User: The target is the molybdopterin synthase sulfur carrier subunit from the Terrabacteria group.

Target sequence: MSQVTVLLRGAYRDFAGRSRMSVDAATVGEALERAIEACPALRERVRDEHGRLREHLNVFANDEDIRRLDGERTALNEGDIVHLIPAISGG

Starting antibody Fv, numbered sequentially along each chain: VH: QVELVQSGAEVKKPGESLKISCKGSGYSASTDLVGWVRQAPGKGLEWMGIINRDDGAARYSPSFQGQVTISADKSISTAYLQWSSLKASDTAMYYCATLNILRETLAYWGQGTLVTVSS VL: DIALTQPASVSGSPGQSITISCTGTSSDPDDVLVVSWYQQHPGKAPKLMIYDDDERASGVSNRFSGSKSGNTASLTISGLQAEDEADYYCSSFVWDILENVFGGGTKLTVL

Predicted complex (target, then binder):
Amino acid sequence: MSQVTVLLRGAYRDFAGRSRMSVDAATVGEALERAIEACPALRERVRDEHGRLREHLNVFANDEDIRRLDGERTALNEGDIVHLIPAISGG
Amino acid sequence: QVELVQSGAEVKKPGESLKISCKGSGYSASTDLVGWVRQAPGKGLEWMGIINRDDGAARYSPSFQGQVTISADKSISTAYLQWSSLKASDTAMYYCATLNILRETLAYWGQGTLVTVSS
Amino acid sequence: DIALTQPASVSGSPGQSITISCTGTSSDPDDVLVVSWYQQHPGKAPKLMIYDDDERASGVSNRFSGSKSGNTASLTISGLQAEDEADYYCSSFVWDILENVFGGGTKLTVL
Repeated sequence: MSQVTVLLRGAYRDFAGRSRMSVDAATVGEALERAIEACPALRERVRDEHGRLREHLNVFANDEDIRRLDGERTALNEGDIVHLIPAISGG
Repeated sequence: QVELVQSGAEVKKPGESLKISCKGSGYSASTDLVGWVRQAPGKGLEWMGIINRDDGAARYSPSFQGQVTISADKSISTAYLQWSSLKASDTAMYYCATLNILRETLAYWGQGTLVTVSS
Repeated sequence: DIALTQPASVSGSPGQSITISCTGTSSDPDDVLVVSWYQQHPGKAPKLMIYDDDERASGVSNRFSGSKSGNTASLTISGLQAEDEADYYCSSFVWDILENVFGGGTKLTVL
């Protein structure tokens, strides 16, 4: 378990009523679940009906997109930052 | 590190067209968005609009919608700001800057292009 | 929507501390604002100083600090120096319209 920061960008912070939270988690997936437990409104914005990450949500561990790492299984270290970022498309 | 180099200063007359450029290097996945900021002489910063370099889609601040065109040529890593008919009130410094989506900031700025429109 | 209000000017003497305020207003009470600060010297592009309300950008002196309470952000400059004389802008990014909102700017004079 590591203490990490979950940073909420765009509408995710409005849904949660805060821009960041500190959670104890060993993986990105756990960090997301701790964030959802703290802010239940996030669940439907982060997860689809099958429990997978929404297509229009980008998740970064520090400076790296988790799709280029181990996805939700990506291991976290003390002080790591997990970013929840809306997809950025032209329209 | 993103570096942005803008085209040189312009002196124009009302009614003329103009296209200024912003050439970048060192872009990353977190810096695909290029914005344009206007600063009239002695005035503050005004957001004009932004373009996603990846898909070429632009969005404009309401004050500038229909007044300018923002575009990009991905093959030469260059964004553009264009007027079809300049007005004297378009006299200003124009900056391009990249948005870093991990920090929600304009961390990298071009040097500015001074546009002077006078009779 | 969202507006950011700054004082037009502030002043201080060398060695003193000053604070520049930035008050955000929004038509949607659920909006959570996050503020960045930029420094601009005459004739130069703005430079990012503070992001995420209180994080210093790389290379920025620890004399610069940011904070936010409610909808009011503050930039504090300690140990004022002549080179701190500049214009300072607060800003917030609005994701759903991909827009940066700037405050009107504050001219800092070092007397």

Reply: Every structure and binding outcome here is a model's prediction rather than a measurement.

User: In the first trial, is weaker binding predicted for heavy-chain E104V with light-chain D54S?

Reply: Yes, much weaker binding is predicted. In CDR-H3, E104 lies against target R9 and forms a salt bridge with R13, while valine keeps neither contact. In CDR-L2, S54 loses a faint contact with target R20, and the pose shifts. Removing acids near arginines probably hurts, though the effects of the two mutations cannot be separated here.

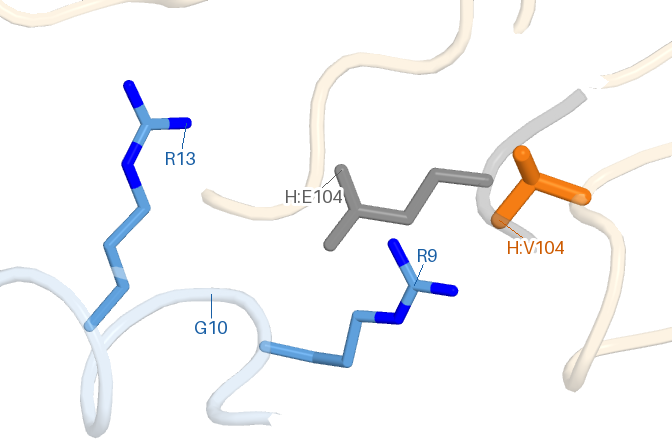
Heavy-chain E104V is shown with the old side chain gray, the new one orange, and target R9, G10 and R13 blue. Throughout, dashed lines are the polar contacts of just the one model drawn; the text follows the consensus of the predictions, so the two can differ.

User: Does binding survive heavy-chain L102Q with light-chain D31Y intact?

Reply: No, it is predicted to weaken. In CDR-H3, Q102 keeps leucine's backbone hydrogen bond to target R9 and its contact with F60, but trades D63 and H83 for I85 and a hydrogen bond to the N62 backbone. In CDR-L1, Y31 removes a like charge near target D14 but only grazes it. A polar amide may suit the F60 patch poorly.

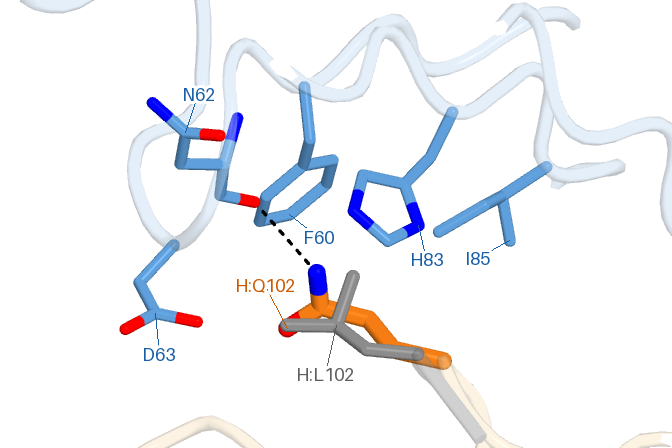
Heavy-chain L102Q is shown with target F60, N62, D63, H83 and I85.

User: What would you expect from light-chain D31K?

Reply: Expect stronger binding, probably. Aspartate puts a negative charge beside target D14, whereas lysine forms a salt bridge with it, presumably turning repulsion into attraction. This becomes the best design so far.

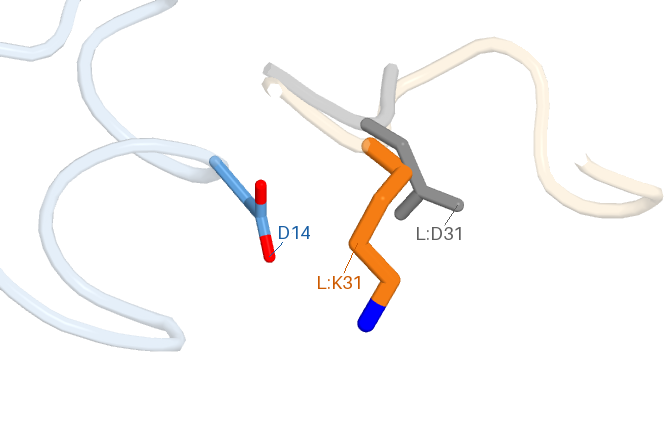
Light-chain D31K is shown with target D14.

User: What happens if we add heavy-chain E104D and light-chain W95T?

Reply: Predicted binding gets far weaker. The shorter D104 still pairs with target R13 but no longer rests against R9. In CDR-L3, W95 covers target R9, G10, I85, P86 and I88, while threonine reaches only G10 and P86. Lost reach at either position could be responsible.

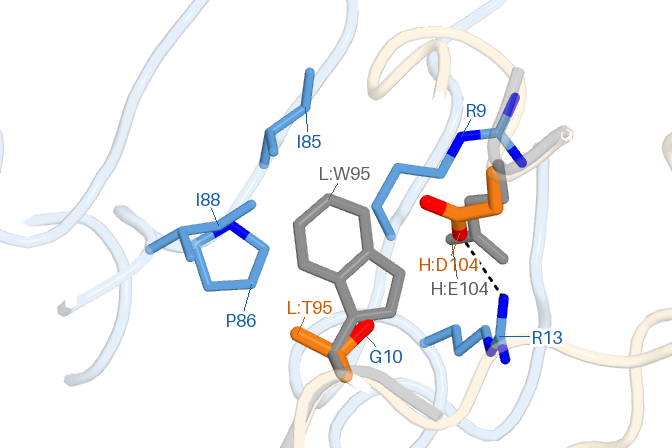
Light-chain W95T and heavy-chain E104D are shown with target R9, G10, R13, I85, P86 and I88.

User: Is heavy-chain L102M with E104H expected to bind less well than the best design so far?

Reply: Yes, far weaker binding is expected. The mutations replace the leucine lying against target F60, D63 and H83 and the glutamate paired with R13. The modelled placement is too uncertain for new contacts to explain the result.

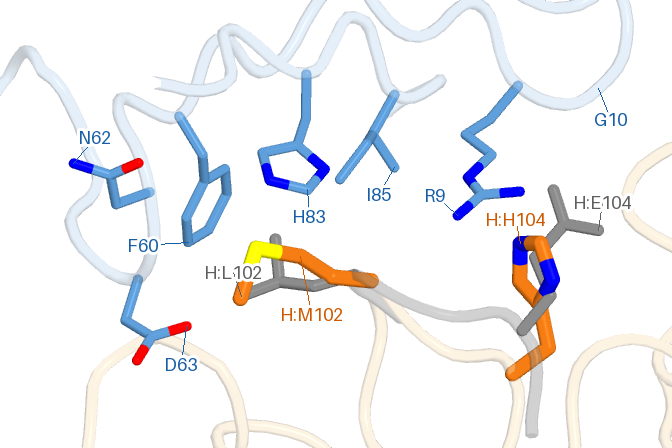
Heavy-chain L102M and E104H are shown with target residues including R9, F60, D63 and H83.

User: Does binding hold up under heavy-chain E104Y alone?

Reply: No, it is predicted to weaken sharply. Tyrosine loses the salt bridge to target R13 and only brushes R9, G10, I85 and P86. Light-chain V32 also loses its backbone hydrogen bonds to target R13 and D14. A neutral ring seems a poor substitute for the acid.

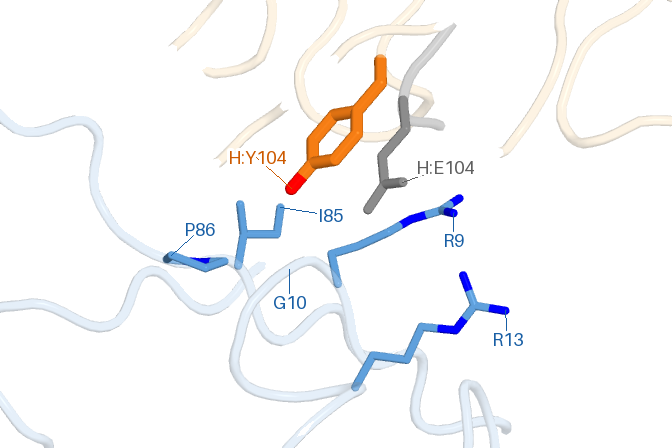
Heavy-chain E104Y is shown with target R9, G10, R13, I85 and P86.

User: What would you expect with heavy-chain L102I?

Reply: Weaker binding is expected. Isoleucine keeps the backbone hydrogen bond to target R9 and the packing against F60 and H83, but exchanges D63 for I85. Contacts also appear elsewhere, including a salt bridge from heavy-chain R103 to target D63, so the decline has no obvious explanation. Leucine's shape may simply fit better.

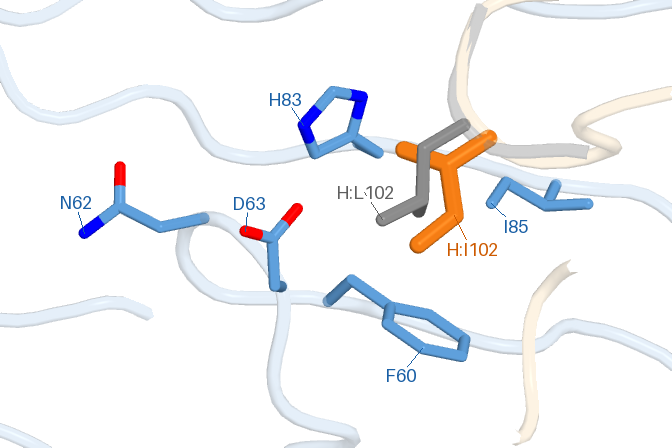
Heavy-chain L102I is shown with target F60, N62, D63, H83 and I85.

User: What happens if we go with heavy-chain A57D and R103T?

Reply: Predicted binding improves, and both join light-chain D31K in the best design so far. Position 57, in CDR-H2, has no stable target contact before or after. In CDR-H3, R103 skims target R9 and D63, and threonine skims only R9. These contacts do not explain the gain, and neither mutation can be credited alone.

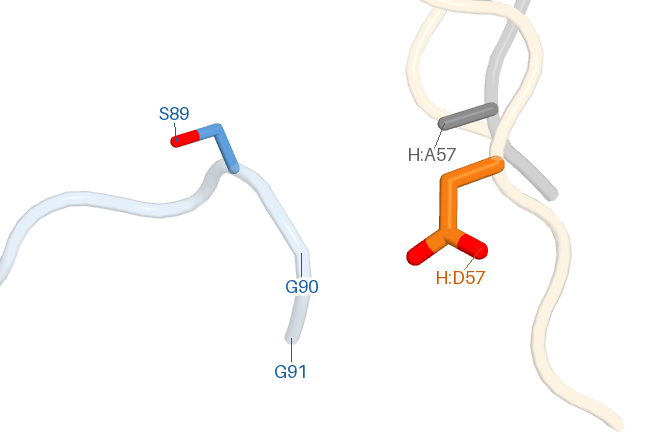
Heavy-chain A57D is shown with target S89, G90 and G91.

User: Would weaker binding be expected from light-chain E55L?

Reply: No, comparable binding is predicted. This CDR-L2 glutamate forms a salt bridge with target R20, and leucine leans against that arginine instead, perhaps offsetting the lost attraction. The mutation is not carried forward.

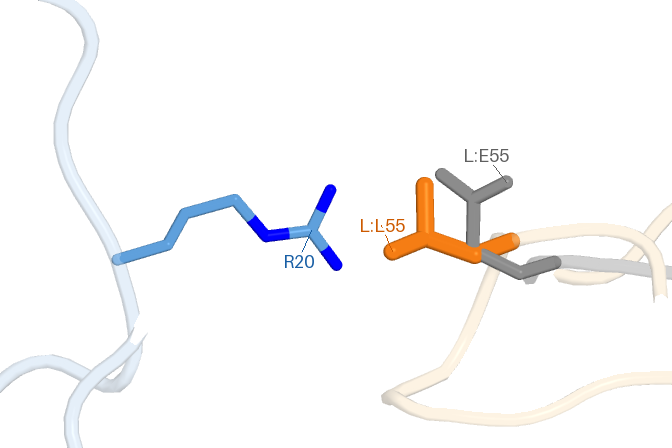
Light-chain E55L is shown with target R20.

User: Does binding survive light-chain W95I intact?

Reply: Yes, and it is predicted to improve. Isoleucine gives up target G10 and I85 but holds R9, P86 and I88. Heavy-chain E104 gains a salt bridge to target R9, while light-chain K31 and D96 settle against target D14 and G10, respectively. A smaller hydrophobic side chain may let its neighbours approach more closely. This is now the best design so far.

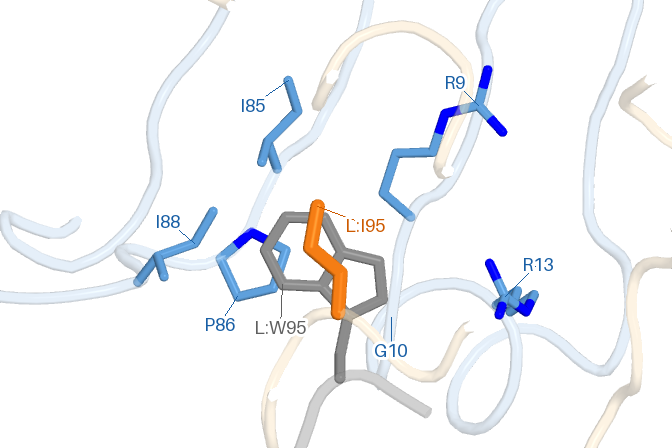
Light-chain W95I is shown with target R9, G10, R13, I85, P86 and I88.

User: What would you expect if heavy-chain E104T were applied?

Reply: The expected result is weaker binding. Glutamate now bridges target R9 and R13 and hydrogen-bonds to the G10 backbone. Threonine, short and neutral, only grazes R9, and light-chain K31 and V32 lose some contact with target R13 and D14.

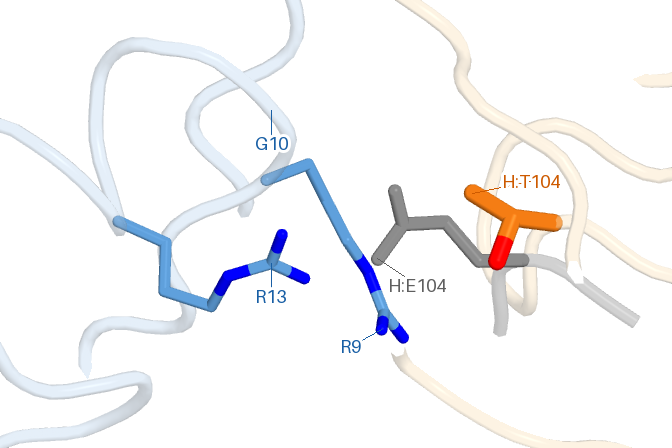
Heavy-chain E104T is shown with target R9, G10 and R13.

User: What happens with heavy-chain E104Q?

Reply: Modelled binding gets weaker. Glutamine still lies against target R9 but loses the salt bridges and the hydrogen bond to G10. Because it is nearly glutamate's size, the charge appears to be what matters.

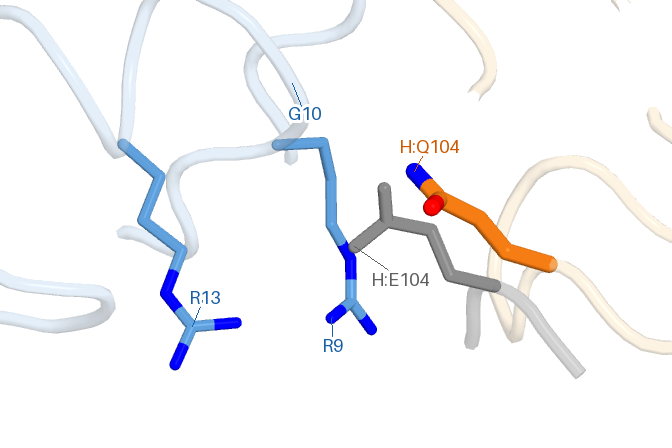
Heavy-chain E104Q is shown with target R9, G10 and R13.

User: Is weaker binding predicted for heavy-chain D57A with light-chain V94D?

Reply: No, similar binding is predicted. D57 lightly touches target S89, while the restored alanine rests against G90. Position 94, in CDR-L3, makes no lasting target contact either way. This suggests D57 is dispensable, but the best design so far stays unchanged.

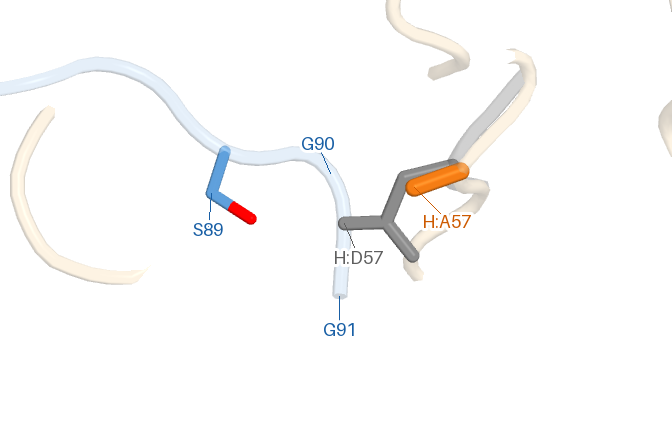
Heavy-chain D57A is shown with target S89, G90 and G91.

User: Does binding survive light-chain K31Y and E55Y intact?

Reply: No, it is predicted to weaken. The salt bridges to target D14 and R20 give way to glancing contacts, Y31 with D14 and Y55 with T5, L7, R20 and I81. Since E55L is tolerated, losing lysine is the likelier cause, though this trial does not isolate it.

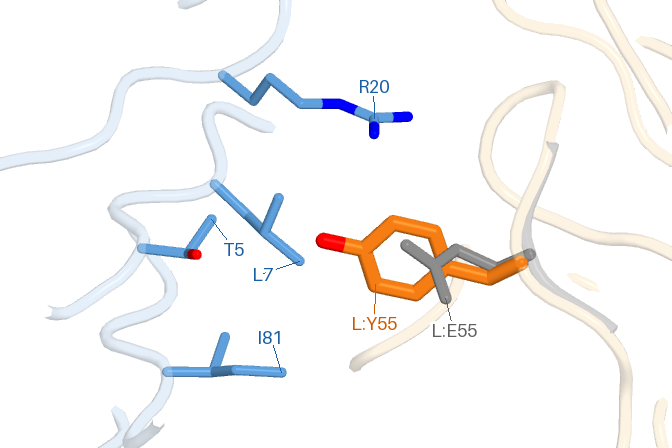
Light-chain E55Y is shown with target T5, L7, R20 and I81.

User: What would you expect from light-chain D52W?

Reply: Weaker binding is expected. At this CDR-L2 position, tryptophan keeps the backbone hydrogen bond to target R20 but trades the R9 salt bridge for packing against L7, I81 and H83. Heavy-chain L33 also loses target I88, and heavy-chain I101 loses F60 and I85. The new packing apparently cannot repay those losses.

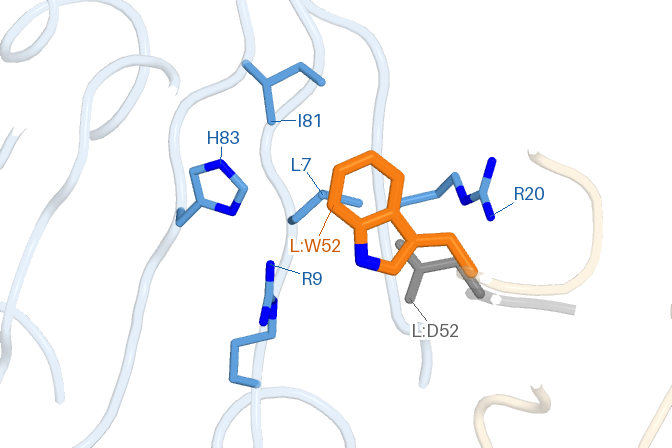
Light-chain D52W is shown with target L7, R9, R20, I81 and H83.

User: Which design is best overall?

Reply: It carries heavy-chain A57D and R103T with light-chain D31K and W95I, and is predicted to bind far better than the start, with a confidently modelled interface.

Final sequence: VH: QVELVQSGAEVKKPGESLKISCKGSGYSASTDLVGWVRQAPGKGLEWMGIINRDDGDARYSPSFQGQVTISADKSISTAYLQWSSLKASDTAMYYCATLNILTETLAYWGQGTLVTVSS VL: DIALTQPASVSGSPGQSITISCTGTSSDPDKVLVVSWYQQHPGKAPKLMIYDDDERASGVSNRFSGSKSGNTASLTISGLQAEDEADYYCSSFVIDILENVFGGGTKLTVL

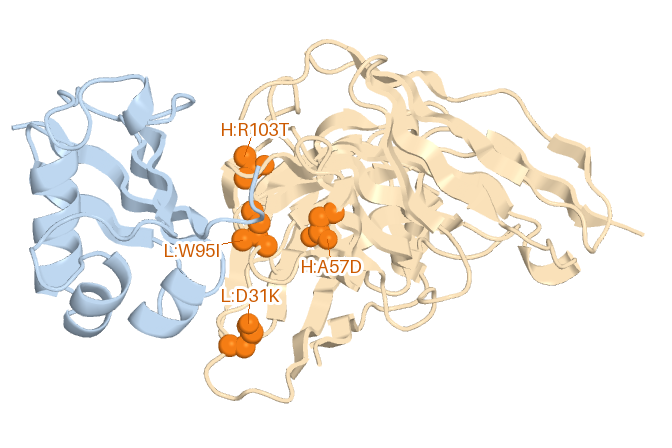
The final complex is shown with the target pale blue, the binder pale orange, and side chains that differ from the start as orange spheres.

User: What does this target want from a binder?

Reply: The predictions favor complementary charges: glutamate at heavy-chain 104 for target R9 and R13, aspartate at light-chain 52 for R9, and lysine at light-chain 31 for D14. They also favor well-fitted aliphatic side chains, with leucine at heavy-chain 102 against target F60 and H83, and isoleucine at light-chain 95 against R9, P86 and I88.

Heavy-chain 57 and light-chain 55 and 94 appear more forgiving. The predictions argue against replacing heavy-chain E104 or L102, even with close relatives, placing an acid beside target D14, or exchanging salt bridges for bulky aromatic rings.